A valine, flanked along its strand by two arginines, offers a small hydrophobic foothold on an otherwise largely polar stretch of β-sheet. The sheet belongs to a bacterial N-acetylglutamate synthase, represented here by what may be a single domain, and the binder is a nanobody of 125 residues.

Target sequence: MTFALSYDGRRFCGVSNSETGEVSDQTVFHYFQDGDILRADYAGGDVLRGTMIGLVLPDGGLEFHYQHLNRAREVRIGRCVSRPEILPDGRIRLHESWQWLDGDRQTGTSVVEELPGS

Starting nanobody: QVQLVESGGGVVQPGRSLRLSCAASGSFSSINIMGWYRQAPGKQRELVASIFVPDGFTNYADSVKGRFTISRDNSKNTMYLQMNSLKPEDTAVYYCYANVYFRDSSGRGIVEKYWGQGTQVTVSS

Modelled complex:
């Protein structure tokens, strides 16, 4: 048994996203963790205000629902699986597979990465 | 390099059922999402159903809810679409897809999408 990865108090920003995604390099995330319960708040770029709630998986991955108000003031709802990569300096990069749960329900991918000084 | 192979398409009468299968093979760290899209002649490809592999969460297009059921056999990396109460408007080519996670030779993570070649479903009297 090795140590579980902790997301509590870490800050992330968008690095890349599929064309249909709304998170960008101007979107900042604040992650919190209580046991295996993950939550976060995010905003920036095309996102006015967003929230996430979900679980930290046994292997350190994440699964969660997200919702946010975009710049058009529409509520968008989705679900995501994230896979962590530990960078040489100890920061986390998250590789995400997501799907909108509203509208046309398109799938996409994104990368978010921990900000320096978290 | 991941290969998705669909099977189970065919021609059926309205009201009947079909079951599609999609087997995933190749070299990967994990499959994150699998699902089915369909494309009718002259239309854009649309989502039919999807399953989040870690916890089994499923999502369906409104037009198929209650009639279609997606499921997965974790031990075989095979997913199924049970299509009941088929209607002529379900006629389309059905494509398996997957979002797959890899680590490359330098240890970097990558998520990529893969598509099958498609299987025809035709619902007509």
């Amino acid at each position: 048994m090795t140590f579980a990865l902790s997301y509590d108090g870490r800050r992330f920003c968008g690095v890349s996203n599929s064309e249909t995604g709304e998170v960008s390099d101007q979107t900042v995330f604040h992650y919190f963790q209580d046991g295996d319960i993950l939550r976060a708040d995010y905003a920036g770029g095309d996102v006015l205000r967003g929230t996430m709630i979900g679980l930290v998986l046994p292997d350190g991955g994440l699964e969660f629902h997200y919702q946010h108000l975009n710049r058009a003031r529409e509520v968008r709802i989705g679900r995501c699986v994230s896979r962590p990569e530990i960078l040489p300096d100890g920061r986390i990069r998250l590789h995400e597979s997501w799907q909108w749960l509203d509208g046309d329900r398109q799938t996409g991918t994104s990368v978010v990465e921990e900000l320096p000084g978290s | 390099q991941v290969q998705l192979v669909e099977s189970g398409g065919g021609v059926v009468q309205p009201g009947r059922s079909l079951r599609l299968s999609c087997a995933a093979s190749g070299s990967f760290s994990s499959i994150n999402i699998m699902g089915w899209y369909r494309q009718a002649p002259g239309k854009q490809r649309e989502l039919v159903a999807s399953i989040f592999v870690p916890d089994g969460f499923t999502n369906y297009a409104d037009s198929v809810k209650g009639r279609f059921t997606i499921s997965r056999d974790n031990s075989k990396n095979t997913m199924y679409l049970q299509m009941n109460s088929l209607k002529p408007e379900d006629t389309a080519v059905y494509y398996c897809y997957a979002n797959v996670y890899f680590r490359d030779s330098s240890g970097r993570g990558i998520v990529e999408k893969y598509w099958g070649q498609g299987t025809q479903v035709t619902v007509s009297s």

Residues are numbered sequentially along each chain, not by an antibody convention. Every structure and outcome here is computed, and none is measured in a laboratory.

In the starting complex, the binder's CDR1 lies over target Val81, Arg83 and Ser97. CDR2 sets Phe52 and Phe57 beside target Arg79, while CDR3 reaches target Glu85 and His95. Framework residues meet the target around Arg105 and Thr107. This design is the first running best, and each mutant is built from, and compared with, the running best of the moment.

Predicted binding of the target improves after Y101F. The binder's Tyr101, in CDR3, rests against target Arg83 and His95, and phenylalanine keeps that packing without the hydroxyl. The ring appears to be the useful part, though the contacts do not explain the gain, and binder Asn59 even loses a hydrogen bond to target Gln99. The mutant becomes the running best.

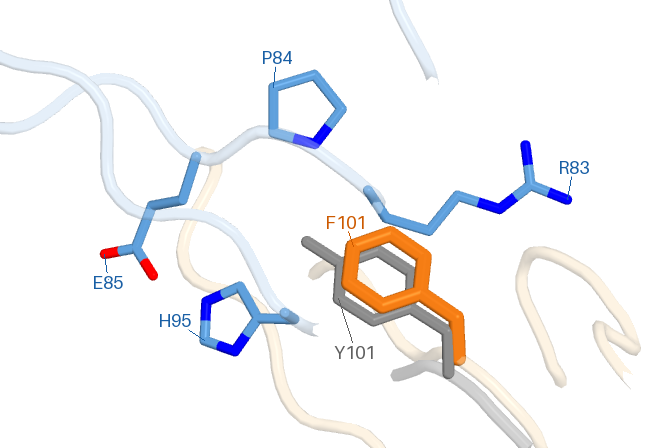
Y101F beside target Arg83, Pro84, Glu85 and His95, with the old side chain in gray, the new one in orange and the target's residues in blue. In every panel, a dashed line is a polar contact in that particular model; the text goes by what most predictions agree on, which may be fewer bonds.

Consider N32D/G109Y/I110D/V111I. Relative to the running best, predicted affinity is lowered. In CDR1, Asp32 turns a hydrogen bond with target Arg83 into a salt bridge, and in CDR3, Ile111 extends its packing to target Glu96, while Asp110 finds no steady partner. Tyr109 leans on target Glu85 and His95 but lacks the backbone hydrogen bonds that glycine makes to them. That loss may outweigh the new contacts, although no substitution is isolated. None is kept.

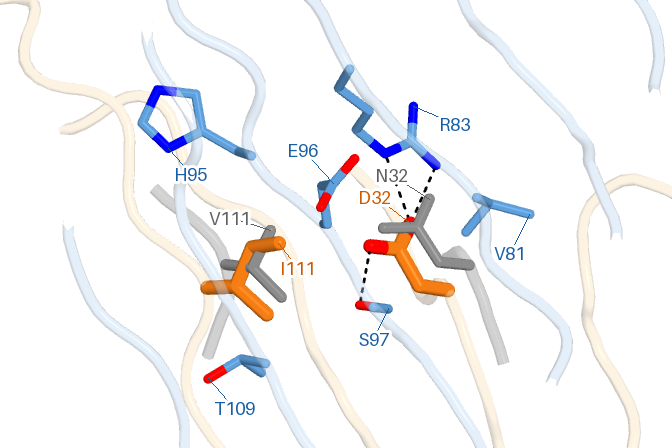
N32D and V111I with target Val81, Arg83, His95, Glu96, Ser97 and Thr109.

The computed annotation for N32L/G109S is affinity-enhancing. The binder's Leu32 gives up asparagine's hydrogen bonds to target Arg83 and Ser97 and packs against these residues and Val81. Leucine plausibly suits a patch formed by a valine and the aliphatic stem of an arginine. Binder Ser109 retains the backbone hydrogen bonds to target Glu85 and His95 and adds packing against them. The credit cannot be divided here, and the pair enters the running best.

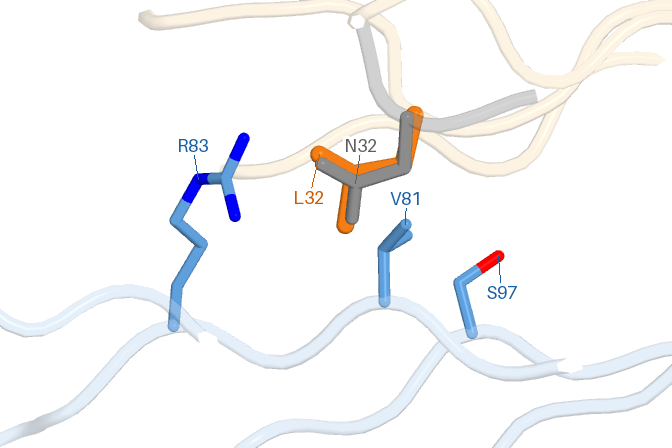
N32L with target Val81, Arg83 and Ser97.

What the P54Q/F102Y mutant does to modelled binding is reduce it sharply. The binder's Pro54, in CDR2, only grazes the target, as does the glutamine replacing it, and CDR3 position 102 has no steady contact with either ring. Yet the pose shifts, parting binder Leu32 from target Val81 and breaking the backbone hydrogen bonds of binder Ser109. The local contacts do not explain the shift, which may reflect a change in loop shape. The running best stands.

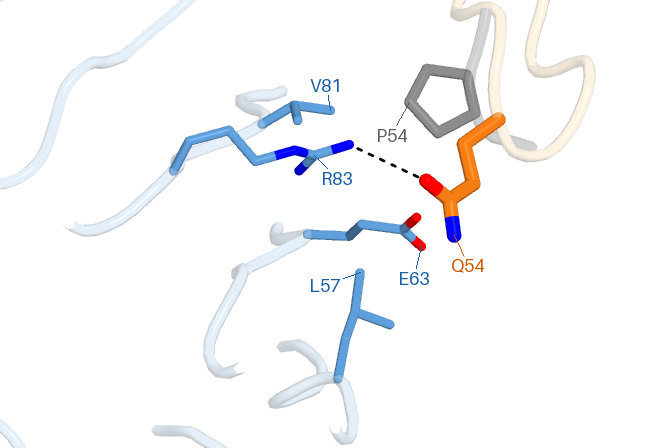
P54Q with target Leu57, Glu63, Val81 and Arg83.

Calculations indicate that S109D strongly disfavors complex formation. The nanobody adopts a different pose, in which its Asp109 forms a salt bridge with target Arg11 and packs on Val28, having abandoned Glu85 and His95. A larger, negatively charged side chain is probably unwelcome beside the glutamate of the original site. Serine stays.

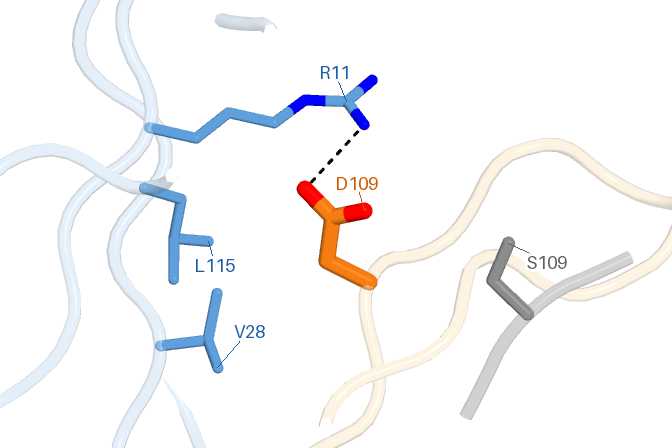
S109D near target Arg11, Val28 and Leu115, with the old binder laid onto the new pose.

The predicted consequence of S109N is greatly weakened binding. The binder's Asn109 remains against target Glu85 and His95, but the backbone hydrogen bonds disappear, and extra packing elsewhere does not compensate. Since asparagine is neutral, charge cannot be the whole problem at this position. The likelier constraint is size, with only a very small side chain letting the main chain approach closely. Serine is again retained.

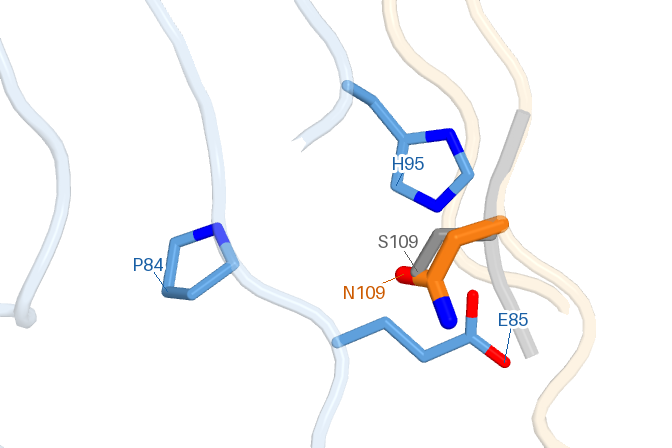
S109N with target Pro84, Glu85 and His95.

After F57Y, predicted binding remains comparable. The binder's Phe57 packs against target Arg79 and Leu101, and tyrosine does the same while also touching His65. This CDR2 site seems to have room for a hydroxyl without rewarding it, and the running best keeps phenylalanine.

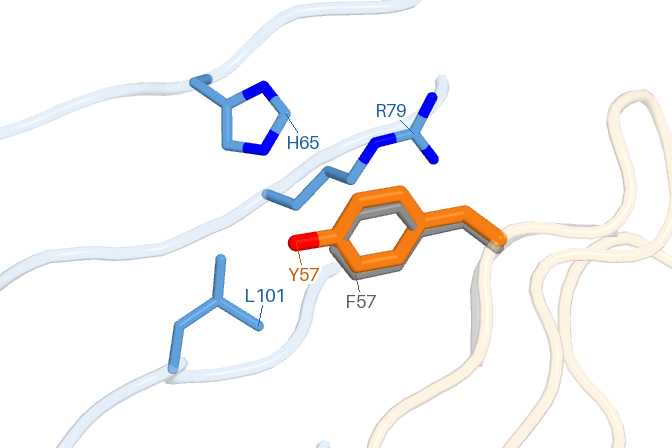
F57Y with target His65, Arg79 and Leu101.

Consider I33T/F52S, for which expected affinity falls steeply. No reliable pose emerges, so only the former contacts can be read. The binder's Ile33, in CDR1, packs on target Ser97 and Trp98, and its Phe52 spans target Arg79, Cys80, Val81 and Gln99. Smaller, polar side chains would presumably leave this surface poorly covered, though either substitution could be responsible. Both are discarded.

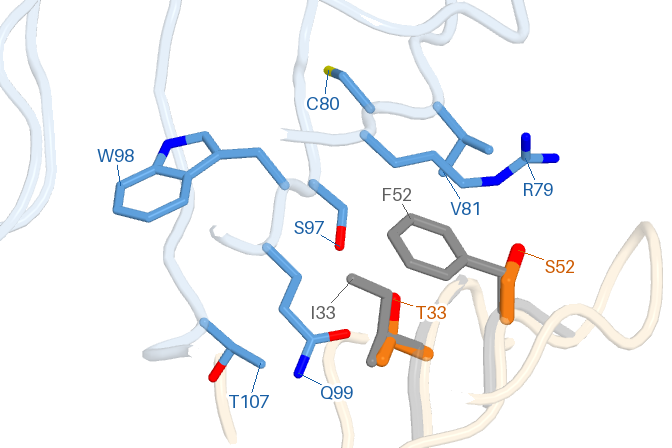
F52S and I33T, with the mutant laid onto the earlier design's pose, beside target Arg79, Cys80, Val81, Ser97, Trp98, Gln99 and Thr107.

The annotation for I33V/P54Q/N99D/I110K is affinity-enhancing, by prediction. The binder's Val33 touches the sheet more lightly than isoleucine, while Gln54 now packs on target Leu57. In CDR3, Asp99 keeps asparagine's hydrogen bond to target Ser97 but drops the contacts with Gly108 and Thr109, and Lys110, like its predecessor, merely brushes target His95. Elsewhere, binder Tyr97 and Lys113 gain hydrogen bonds to target Gln99 and Thr107, respectively.

The benefit may lie in this rearranged polar network, but it belongs to the set as a whole. P54Q also appears in an earlier, much poorer mutant, so its effect either depends on context or is outweighed by its companions. All four substitutions join the running best.

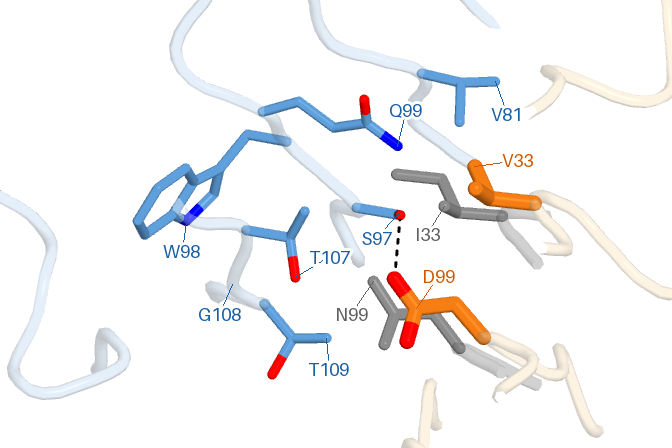
N99D and I33V with target Val81, Ser97, Trp98, Gln99, Thr107, Gly108 and Thr109.

The F52K/F101R mutant reduces computed binding severely, and the complex cannot be placed with confidence. The binder's Phe52 packs against target Arg79 and its neighbors, and its Phe101 against target Arg83. Each substitution thus trades a ring for a positive charge beside an arginine, so lost packing and repulsion are both plausible causes. The running best keeps its phenylalanines.

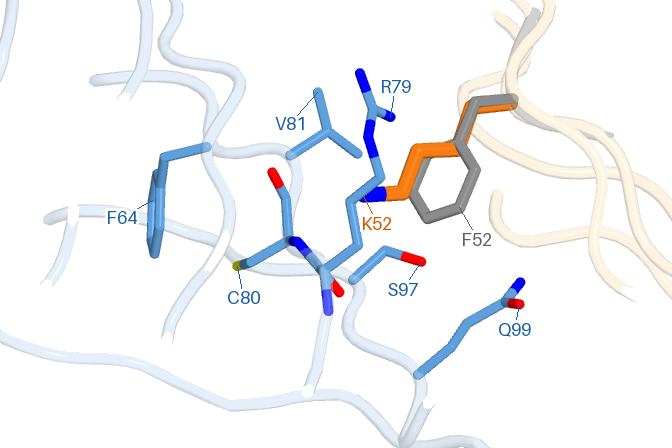
F52K, with the mutant laid onto the earlier design's pose, beside target Phe64, Arg79, Cys80, Val81, Ser97 and Gln99.

Calculations indicate that L32R/F52Q/R108Y/S109K heavily disfavors the complex, again leaving no dependable pose. The binder's Arg108 has only a glancing contact with target Glu85 to lose. The other substitutions remove Leu32 and Phe52 from either side of target Val81 and put a long side chain in place of Ser109. Any of these might be enough, and none is carried forward.

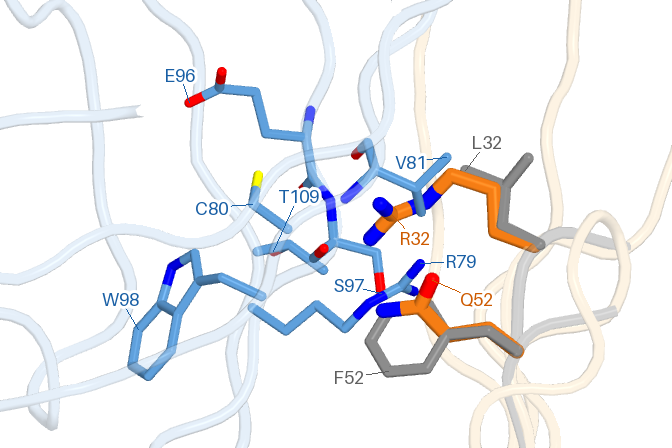
L32R and F52Q, with the mutant laid onto the earlier design's pose, beside target Arg79, Cys80, Val81, Glu96, Ser97, Trp98 and Thr109.

The expected consequence of F52Y is drastically weakened binding. An added hydroxyl is enough to leave the nanobody without a well-defined pose. The binder's Phe52 lies against target Arg79, Cys80, Val81 and Gln99, and one may infer a snug fit with neither room nor a partner for a polar tip. The same exchange is tolerated at binder position 57, so how conservative it is depends on the surroundings. Phe52 stays.

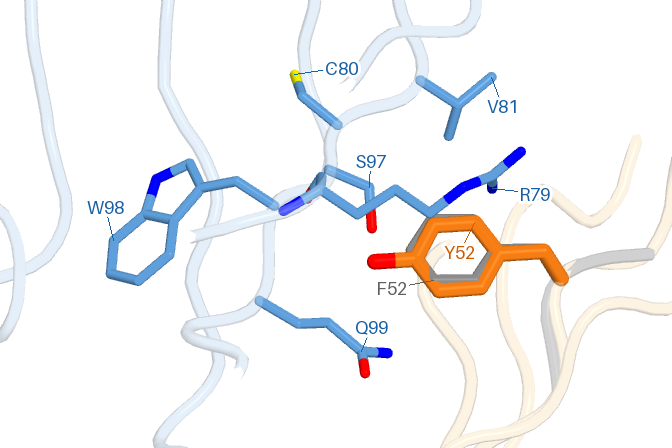
F52Y, with the mutant laid onto the earlier design's pose, beside target Arg79, Cys80, Val81, Ser97, Trp98 and Gln99.

Predicted binding deteriorates markedly after V33I/D55T/S109F/K110Y. The binder's Ile33 restores closer packing on the sheet, and Tyr110 stays peripheral. In CDR2, Thr55 replaces a like-charge approach to target Glu63 with a hydrogen bond, but surrenders the salt bridge to target Arg79. Phe109 loses the backbone hydrogen bonds to target Glu85 and His95, and binder Arg103 lets go of the backbone of target Pro84. Bulk at 109 is a reasonable suspect among several, and the mutant is set aside.

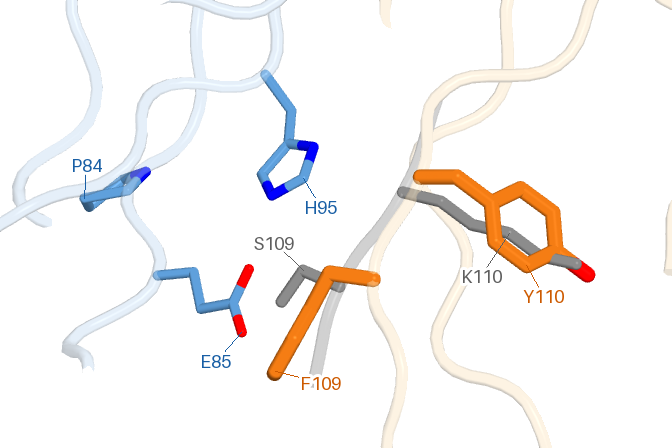
S109F and K110Y with target Pro84, Glu85 and His95.

Consider F52L/D55N/R103V/K110H. Modelled affinity drops far below that of the running best, and no pose is trustworthy. Leucine keeps binder position 52 hydrophobic but lacks the flat ring. Asn55 cannot form a salt bridge with target Arg79, Val103 has no side-chain donor for the backbone of target Pro84, and position 110 has little contact to lose. The result is consistent with a need for Phe52 but does not test it separately. Nothing is adopted.

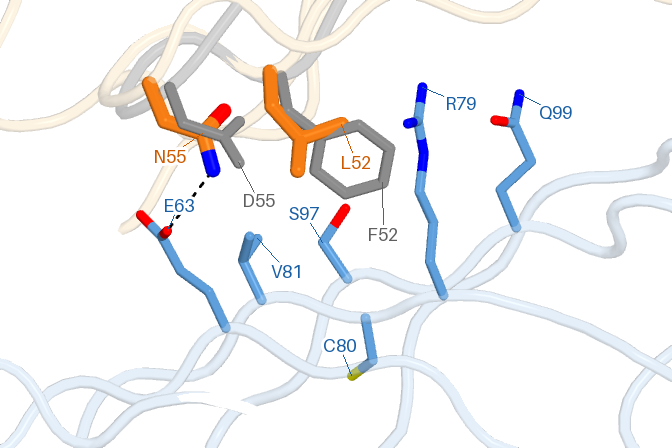
F52L and D55N with target Glu63, Arg79, Cys80, Val81, Ser97 and Gln99.

The computed annotation for L32Y/S109H is strongly affinity-reducing. The binder's Tyr32 keeps leucine's packing, reaches target Glu96 and hydrogen-bonds to the backbone of target Arg83 and His95. His109, however, loses serine's backbone hydrogen bonds, and binder Arg103 again releases target Pro84. A richer set of contacts in CDR1 apparently cannot offset a loosened CDR3, although tyrosine's own effect remains unknown. The running best is unchanged.

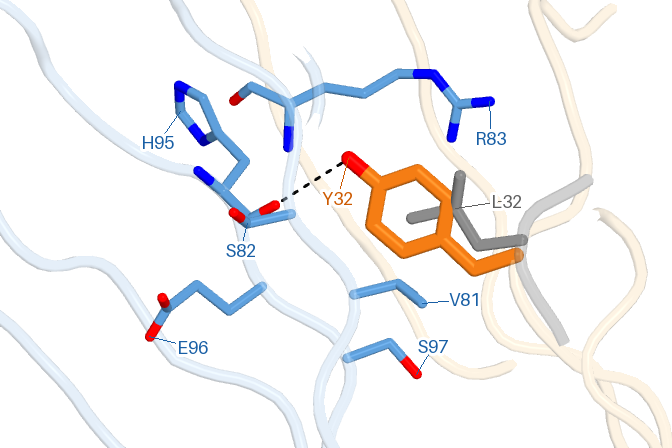
L32Y with target Val81, Ser82, Arg83, His95, Glu96 and Ser97.

The L32N mutant reduces predicted binding. Returning binder position 32 to asparagine recovers the hydrogen bonds to target Arg83 and Ser97, but of leucine's packing only the contact with Val81 survives. This single substitution shows that leucine is preferred in the present background, probably because nonpolar coverage is worth more here than hydrogen bonds that water could also supply. Leu32 stays.

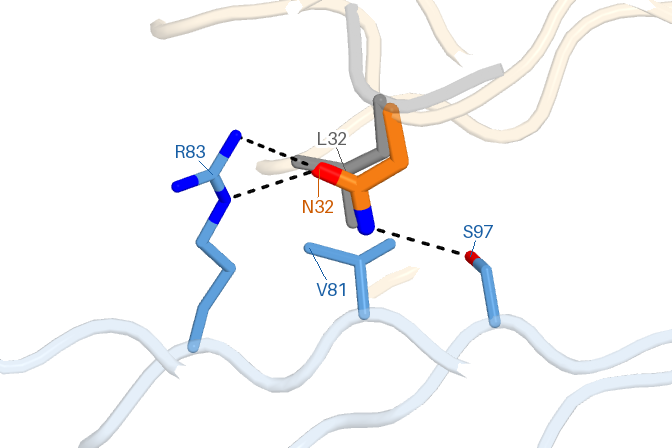
L32N with target Val81, Arg83 and Ser97.

Calculations indicate that L32D/Y97L/F101W/R108N greatly disfavors complex formation. The binder's Asp32 makes a salt bridge with target Arg83 at the expense of packing, and Leu97 loses tyrosine's hydrogen bond to target Gln99. Trp101 covers target Arg83 and His95, and Asn108 packs on target Glu85, but binder Phe52, Gln54 and Arg103 all shed contacts. The cause cannot be singled out, though neither mutant containing this salt bridge comes out ahead. The set is rejected.

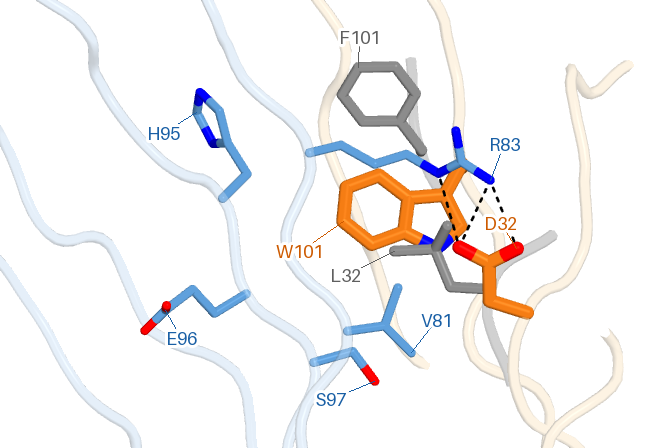
L32D and F101W with target Val81, Arg83, His95, Glu96 and Ser97.

The predicted consequence of D99G/S109V is much weaker binding, with no convincing pose. Glycine removes the binder side chain that hydrogen-bonds to target Ser97 and may make CDR3 more flexible. Valine brings a branched side chain to binder position 109, where serine sits close against target Glu85 and His95. Either could unseat the loop, and neither is kept.

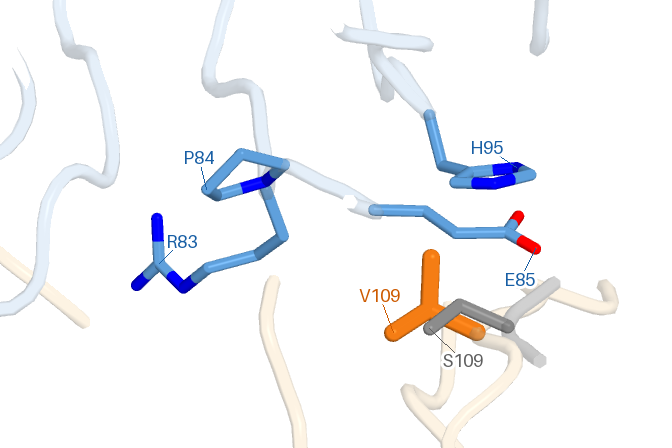
S109V, with the mutant laid onto the earlier design's pose, beside target Arg83, Pro84, Glu85 and His95.

The best design overall is therefore the one carrying N32L/I33V/P54Q/N99D/Y101F/G109S/I110K. It is predicted to bind far better than the starting nanobody, and its interface is modelled with confidence.

Final nanobody: QVQLVESGGGVVQPGRSLRLSCAASGSFSSILVMGWYRQAPGKQRELVASIFVQDGFTNYADSVKGRFTISRDNSKNTMYLQMNSLKPEDTAVYYCYADVFFRDSSGRSKVEKYWGQGTQVTVSS

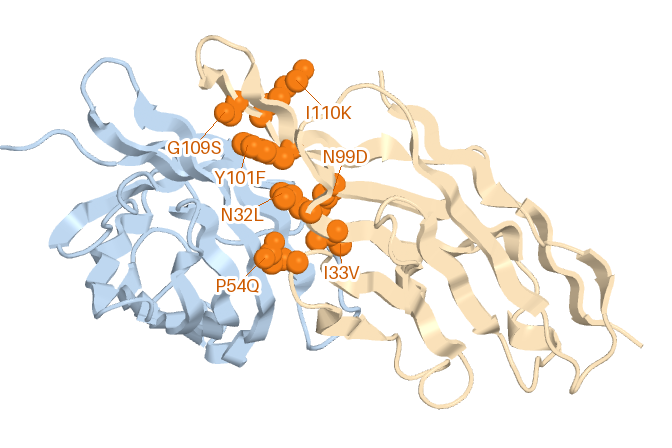
The whole final complex, with the target in pale blue, the binder in pale orange and the side chains that differ from the start as orange spheres.

For this target, the predictions favor nonpolar cover over the strand bearing Arg79, Val81 and Arg83. The binder supplies it with leucine at 32, phenylalanine at 101 and, above all, phenylalanine at 52, where every mutant with a replacement loses its pose and even tyrosine is not tolerated. Binder position 57 accepts either phenylalanine or tyrosine. At binder position 109 the predictions favor serine or glycine, small enough to preserve the backbone hydrogen bonds to target Glu85 and His95. Every mutant with a larger residue there fares worse.

Polar contacts surround these positions. Binder Asp55 pairs with target Arg79, Asp99 with target Ser97, Tyr97 with target Gln99 and Arg103 with the backbone of target Pro84, while the framework holds target Arg105 and Thr107. These are worth retaining, though none is tested alone. The predictions argue against bulk at binder position 109, against any departure from Phe52, and against trading the packing of Leu32 for hydrogen bonds or, less certainly, for a salt bridge.